Student: The target is a type II toxin-antitoxin system death-on-curing family toxin from Opitutae, or possibly one domain of it: MEPTWLLRETVLTLHEQSLALFGGLAGIRDEVMLDSALKRPEDLWYYSKPTLPELSASYAFGLAKNHPFFDGNKRIAFLAAVTFLEVNGRRFKGSEVEAILNTLALAAGELDEKGFAAWLEVSSTAPTS

The starting nanobody, numbered sequentially along its chain, is: DVQLVESGGGLVQPGGSLRLSCAASGDIPIIYFMGWYRQAPGKQRELVATILLLGYALYADSVKGRFTISRDNAKNTVYLQMNSLRPEDTAVYYCNAFVLRGSGREADYWGQGTLVTVSS

Predicted complex (target, then binder):
């Protein structure tokens, strides 16, 4: 069934909390790139049968690649991915160290979107019905 | 609408522990995030900890390893276990919730605050 998508305001709130905890310059650098990143998983779902980890990785990839904020793009890429999983009933259980390393690798192009999805799959548990 | 009620504040000696609770009541849809902020006299309000819907938690560096945030979704309640308290933790602690309403609108709610005093 169609998943619950992240609202723009949800992502902005996560980004603000991330900056409050970890620092960085506030603000959206490119609103078009932000909106494109947030639409990317919806487009993927429309044209294929992706898993929740694959949709989650699409959020992370889009945010990391599009760089829509002045600061905190890597961290929001990860937080959006985790939030998407959790609002759809899939609990993230990966370590903070793994999260940092995989997100850095994704942003650097050293880990592709499919590899990030595979990490999210093994680092999370399926929804309970 | 949603009402947040904090409890558990008080006076405690350095090294002591307190457990704060924040219960949400009223017309409660899905609560995406719950968190604790604090404000010491003369200082800006700062985020202490936040917890996502299914338990993923983030902490300010100043409290990492000493404070634990948790939530009970069946009771719409968030907790902050504060251990190894220091005088620097003295502040009014505020509960916050970010929710998704049935209309698709998001809203941000705050409690009244509960005072934590860490002093000899």
């Amino acid at each position: 069934m169609e998943p619950t998508w992240l609202l723009r305001e949800t992502v902005l709130t996560l980004h603000e909390q991330s900056l409050a905890l970890f620092g960085g310059l506030a603000g959206i650098r490119d609103e078009v790139m932000l909106d494109s990143a947030l639409k990317r998983p919806e487009d993927l779902w429309y044209y294929s049968k992706p898993t929740l980890p694959e949709l989650s990785a699409s959020y992370a990839f889009g945010l990391a690649k599009n760089h829509p904020f002045f600061d905190g793009n890597k961290r929001i890429a990860f937080l959006a991915a985790v939030t998407f999983l959790e609002v759809n009933g899939r609990r993230f259980k990966g370590s903070e160290v793994e999260a940092i390393l995989n997100t850095l690798a994704l942003a650097a192009g050293e880990l592709d979107e499919k590899g990030f999805a595979a990490w999210l799959e093994v680092s999370s548990t399926a929804p309970t019905s | 609408d949603v009402q947040l009620v904090e409890s558990g504040g008080g006076l405690v000696q350095p090294g002591g522990s307190l457990r704060l609770s924040c219960a949400a009541s009223g017309d409660i849809p899905i609560i995406y995030f719950m968190g604790w902020y604090r404000q010491a006299p003369g200082k800006q309000r700062e985020l202490v900890a936040t917890i996502l819907l299914l338990g993923y938690a983030l902490y300010a560096d100043s409290v990492k390893g000493r404070f634990t945030i948790s939530r009970d979704n069946a009771k719409n309640t968030v907790y902050l276990q504060m251990n190894s308290l220091r005088p620097e933790d003295t502040a009014v602690y505020y509960c916050n919730a970010f929710v998704l309403r049935g209309s698709g609108r998001e809203a941000d709610y705050w409690g009244q605050g509960t005072l934590v005093t860490v002093s000899s």

Tutor: All structures here are computed rather than measured, and every verdict on binding is a prediction drawn from a modeled interface.

Student: What does E to D at position 106 do?

Tutor: It is predicted to impair binding. In the binder's CDR3, E106 lies against the target's L7, E9 and T10 and hydrogen bonds to T10, including its backbone. D106 loses all of this but stays near the like-charged E9, and the binder's T50 no longer rests against the target's Q17. The shorter side chain seems to keep the repulsion without the compensating contacts. The starting design remains the incumbent.

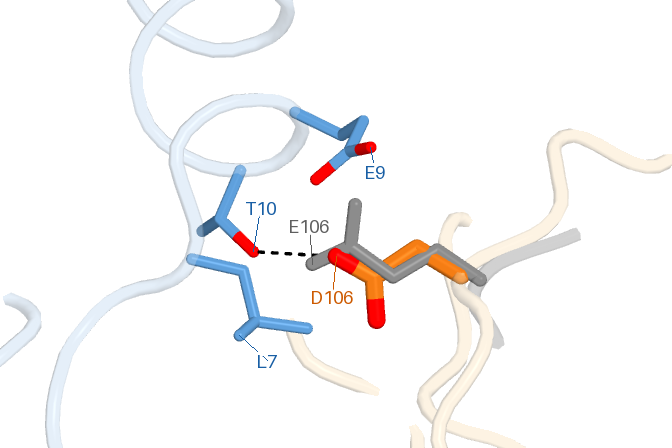
E to D at position 106 beside the target's L7, E9 and T10, with the old side chain in gray, the new one in orange and target residues in blue. These views use one predicted model apiece and draw its polar contacts as dashes; the discussion ignores those that don't recur across predictions.

Student: How about Y to Q at position 32 with L to S at position 58?

Tutor: The pair is predicted to impair binding severely. The binder's Y32, in CDR1, rests on the target's T10 and V87, while L58, in CDR2, meets the target's L21 and L79. The variant has no reliable placement, so its contacts are unknown. A small, polar serine would cover those leucines poorly, but either edit could be responsible.

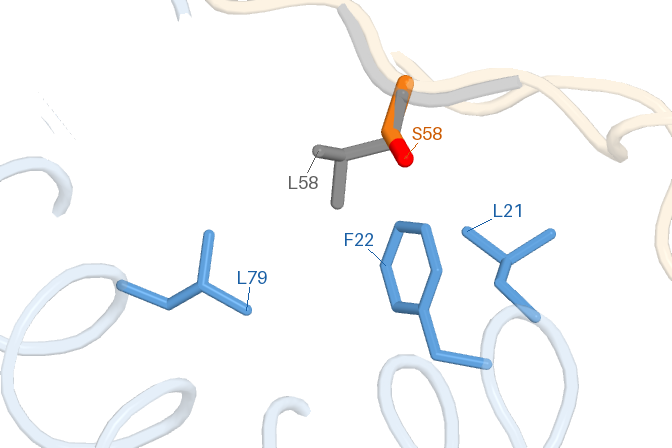
L to S at position 58, overlaid on the earlier design's pose, with the target's L21, F22 and L79.

Student: And F to E at position 33, together with L to W at position 52?

Tutor: Again the edits are predicted to impair binding heavily. F33 in CDR1 covers the target's T10, T13 and L14, and L52 in CDR2 only grazes the target's L14, V82, T83 and E86. No dependable binding geometry emerges for the variant. Glutamate may put charge on an uncharged surface, and tryptophan may be too large, but this step cannot separate the two.

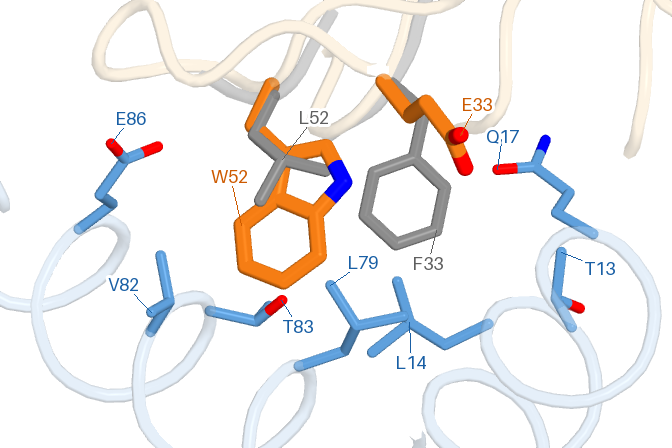
L to W at position 52 and F to E at position 33, overlaid on the earlier pose, near target residues including T13, L14, V82 and T83.

Student: What happens with L to F at position 58 alone?

Tutor: That single edit is predicted to impair binding sharply. The binder's leucine fits against the target's L21 and L79, whereas with phenylalanine the docking becomes uncertain. Both side chains are hydrophobic, so I infer that shape matters here: a rigid ring may not fit where a branched chain does.

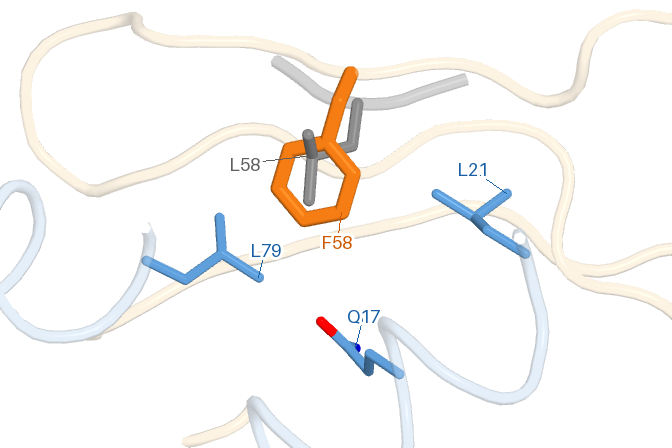
L to F at position 58, with the target's Q17, L21 and L79.

Student: What about L to Q at position 52?

Tutor: It too is predicted to impair binding greatly, and the complex cannot be modeled with confidence. The light contacts of the binder's L52 would hardly suggest such a loss. Its target neighbors include the nonpolar L14 and V82, so an amide might be shielded from water there without finding a hydrogen-bond partner.

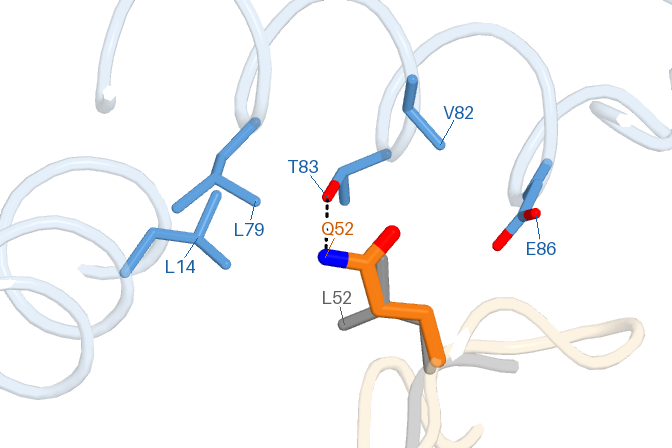
L to Q at position 52 among the target's L14, L79, V82, T83 and E86.

Student: Suppose we combine F to V at position 33 and Y to D at position 56.

Tutor: Together they are predicted to impair binding by a wide margin. Both remove binder rings: F33 from the target's T10, T13 and L14, and Y56, in CDR2, from the target's F78, V82 and F92. The variant's position is unresolved. Valine offers less surface and aspartate brings charge to a hydrophobic patch, so both are plausible causes.

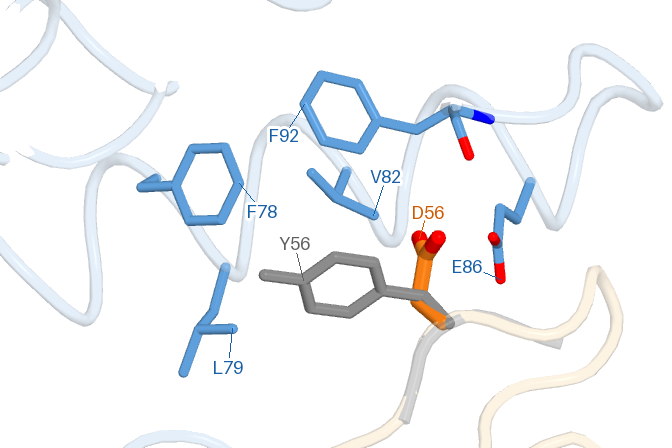
Y to D at position 56, overlaid on the earlier pose, with target residues including F78, V82 and F92.

Student: How does L to F at position 54 fare?

Tutor: It is predicted to impair binding, though less drastically. L54 in CDR2 lies along the target's E86, G89 and R91, and its backbone hydrogen bonds to E86 and R91. The F54 variant cannot be placed reliably. Phenylalanine has the same backbone groups, so perhaps its ring keeps the loop from seating. The starting design is still the incumbent.

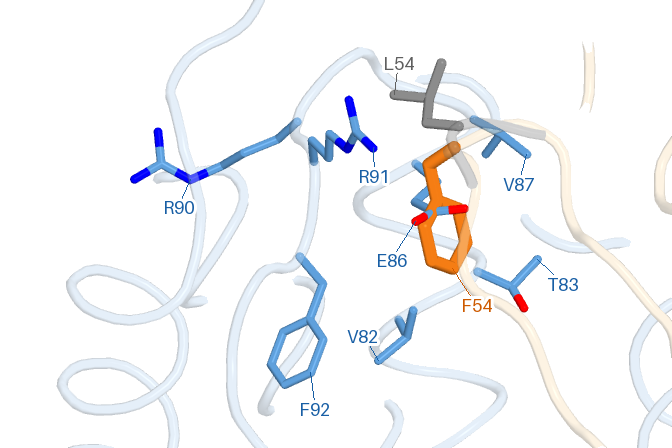
L to F at position 54, overlaid on the earlier pose, near target residues including E86, R90 and R91.

Student: What of I to L at position 30, L to R at position 100 and E to D at position 106?

Tutor: This combination is predicted to improve binding greatly, and it becomes the incumbent. In CDR3, L100 only brushes the target's L7, but R100 lies against it and hydrogen bonds to the backbone of the target's W5. Arginine suits both jobs, with a long aliphatic stem and a hydrogen-donating tip. D106 keeps the hydrogen bonds to the target's T10 and adds one from its own backbone to E9, despite their like charges. The binder's L58 also gains the target's F22, while position 30 in CDR1 has no lasting contact either way.

Since D106 alone is unfavorable, its behavior appears to depend on its neighbors. R100 is a tempting explanation for the gain, but this step does not isolate it.

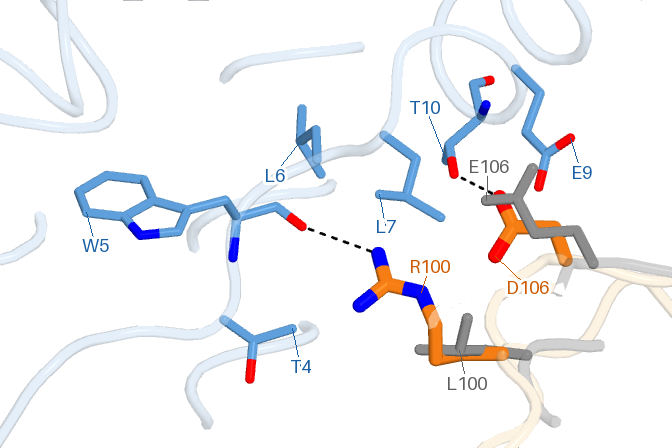
E to D at position 106 and L to R at position 100, with target residues including W5, L7, E9 and T10.

Student: From there, what do L to R at position 54 and R to W at position 100 do?

Tutor: They are predicted to impair binding substantially. The binder's R54 still lies along the target's E86, G89 and R91 and hydrogen bonds to E86, but the backbone bond to R91 is gone. W100 touches the target's T4 and L7 yet loses the bond to W5. The binder's D106 also loses its bonds to E9 and to the T10 backbone. Weakened hydrogen bonding in both loops may explain the result.

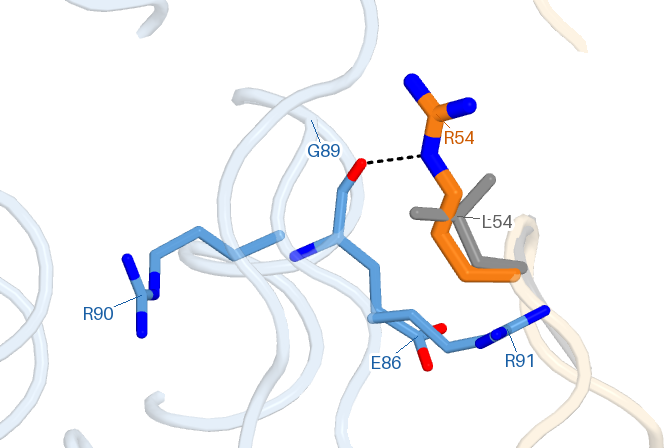
L to R at position 54, with the target's E86, G89, R90 and R91.

Student: And G to Y at position 104?

Tutor: Predicted binding is essentially unchanged. Glycine and tyrosine at this CDR3 position both merely skim the target's L7, so the ring apparently finds little to do. The incumbent keeps G104.

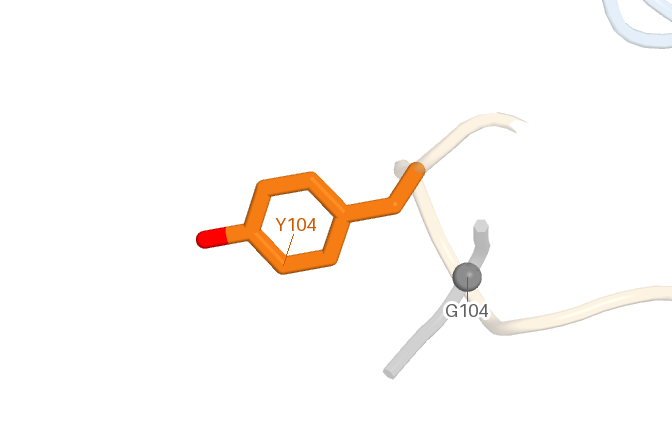
G to Y at position 104, with the old binder overlaid on the new pose and no target residue near enough to draw.

Student: What about L to I at position 30, L to M at position 54 and G to R at position 104?

Tutor: The set is predicted to impair binding. I30 just reaches the target's V87, and R104 stays marginal at L7. M54 keeps leucine's packing and its backbone bond to the target's E86 but, like R54, loses the one to R91. The binder's Y32 gains the target's T83, while L53 loses V87 and Y56 loses V82. A loosened CDR2 is a reasonable guess, though no single edit can be blamed.

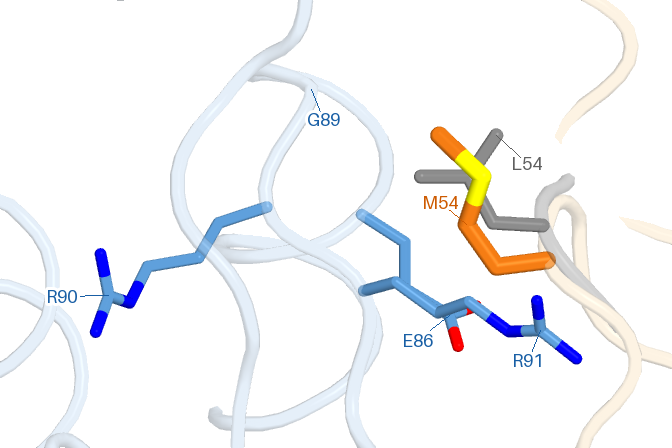
L to M at position 54 beside the target's E86, G89, R90 and R91.

Student: How does L to N at position 53 turn out?

Tutor: It is predicted to improve binding and joins the incumbent. Both side chains at this CDR2 position sit against the target's E86 and V87. N53 actually lacks L53's backbone bond to E86, and D106 loses its backbone bond to the target's E9. The gains are in CDR1: L30 settles against the target's V87, and Y32 reaches L6 and hydrogen bonds to the W5 backbone. The smaller, polar residue may let the neighboring loop settle, but its own contacts do not explain the gain.

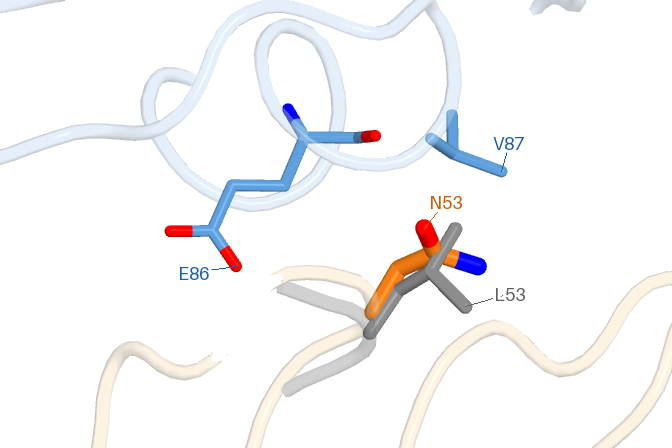
L to N at position 53, with the target's E86 and V87.

Student: What about Y to N at position 32 plus D to G at position 108?

Tutor: These edits are predicted to improve binding, and both are carried forward. N32 keeps only the target's T10, giving up tyrosine's contacts with L6 and V87 and its bond to W5. Position 108 in CDR3 has no stable contact before or after, although D106 regains its backbone bond to the target's E9. Removing an acid or adding flexibility might help CDR3, but the contacts leave the cause unclear.

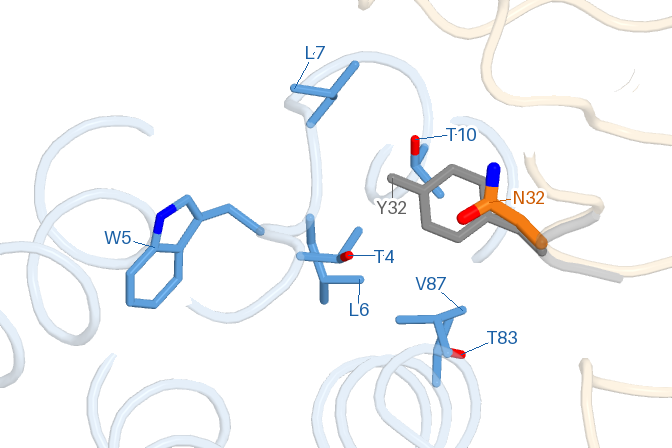
Y to N at position 32, with target residues including W5, L6, T10 and V87.

Student: What comes of G to R at position 55, L to F at position 58 and R to Y at position 105?

Tutor: They are predicted to impair binding severely, leaving no trustworthy arrangement. In the incumbent, the backbone of G55 in CDR2 bonds to the target's E86, L58 meets the target's L21, F22 and L79, and R105 in CDR3 forms a salt bridge with the target's E9. Tyrosine cannot form that bridge, and arginine may crowd the loop. However, F58 is damaging by itself in the starting design and could be enough here.

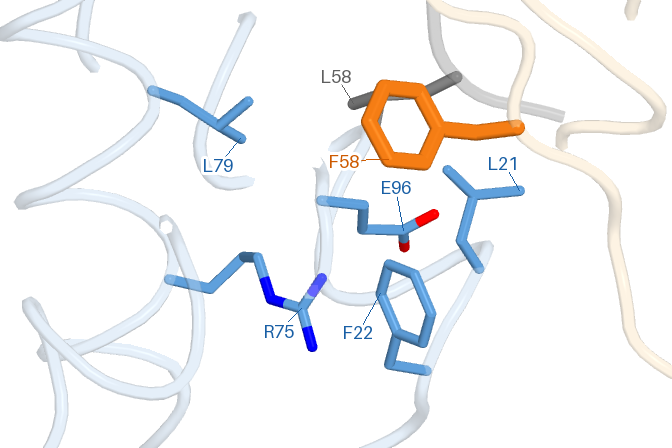
L to F at position 58, with target residues including L21, F22 and L79.

Student: And N to E at position 53 with Y to G at position 56?

Tutor: The pair is predicted to impair binding strongly, and the variant's docking is uncertain. The binder's N53 sits against the target's E86 and V87, where glutamate could meet a like charge. Y56 covers the target's F78, V82 and F92 and bonds to E86 through its backbone, and glycine removes that ring entirely. Either could account for the loss.

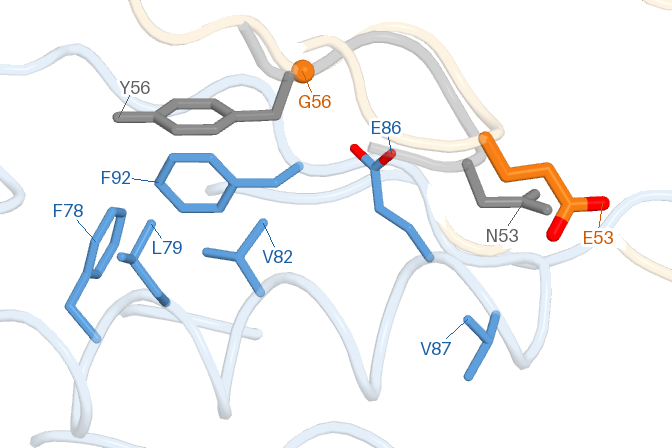
Y to G at position 56 and N to E at position 53, with the target's F78, L79, V82, E86, V87 and F92.

Student: Which design comes out best overall?

Tutor: The incumbent, which carries L30, N32, N53, R100, D106 and G108. Its interface is modeled confidently, and it is predicted to bind far better than the start. Its sequence is: DVQLVESGGGLVQPGGSLRLSCAASGDIPLINFMGWYRQAPGKQRELVATILNLGYALYADSVKGRFTISRDNAKNTVYLQMNSLRPEDTAVYYCNAFVRRGSGRDAGYWGQGTLVTVSS

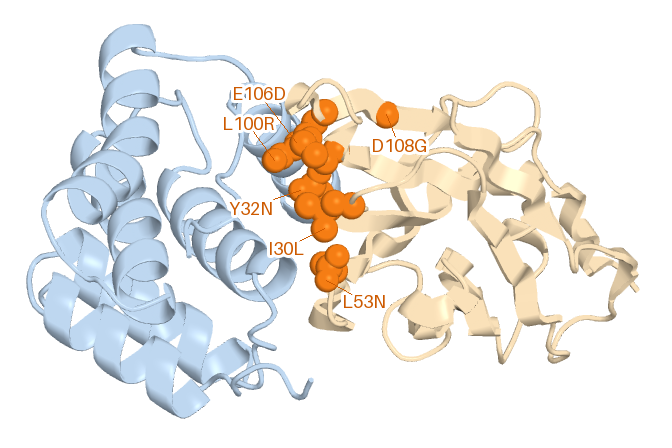
The whole final complex, with the target in pale blue, the binder in pale orange and side chains that differ from the start as orange spheres.

Student: So what does this target want from a binder?

Tutor: The predictions favor a closely fitted hydrophobic center. That means binder leucines at 52, against the target's V82 and T83, and at 58, against L21, F22 and L79. Rings at 56, over the target's F78, V82 and F92, and at 33, over T13, L14 and Q17, also seem valuable, though they are only changed alongside other edits. The binder's Y37, L47, T50 and F98 add contacts along the target's E9 to L21 stretch, but go untested.

Around that center, they favor hydrogen bonds. The binder's L54, G55 and Y56 hold the target's E86 through their backbones, with L54 also bonding to R91, and the small, neutral N53 beats leucine. In CDR3, R100 reaches the target's W5 backbone, R105 pairs with E9, and D106 bonds to T10, although that aspartate is favored only in combination. Position 32 can do without a ring, and 104 tolerates one without benefit.

The clearest things to avoid are phenylalanine at 54 or 58 and glutamine at 52. More tentatively, the predictions discourage acids at 33, 53 and 56, and edits that cost the backbone bonds to the target's R91 or, from position 100, to W5.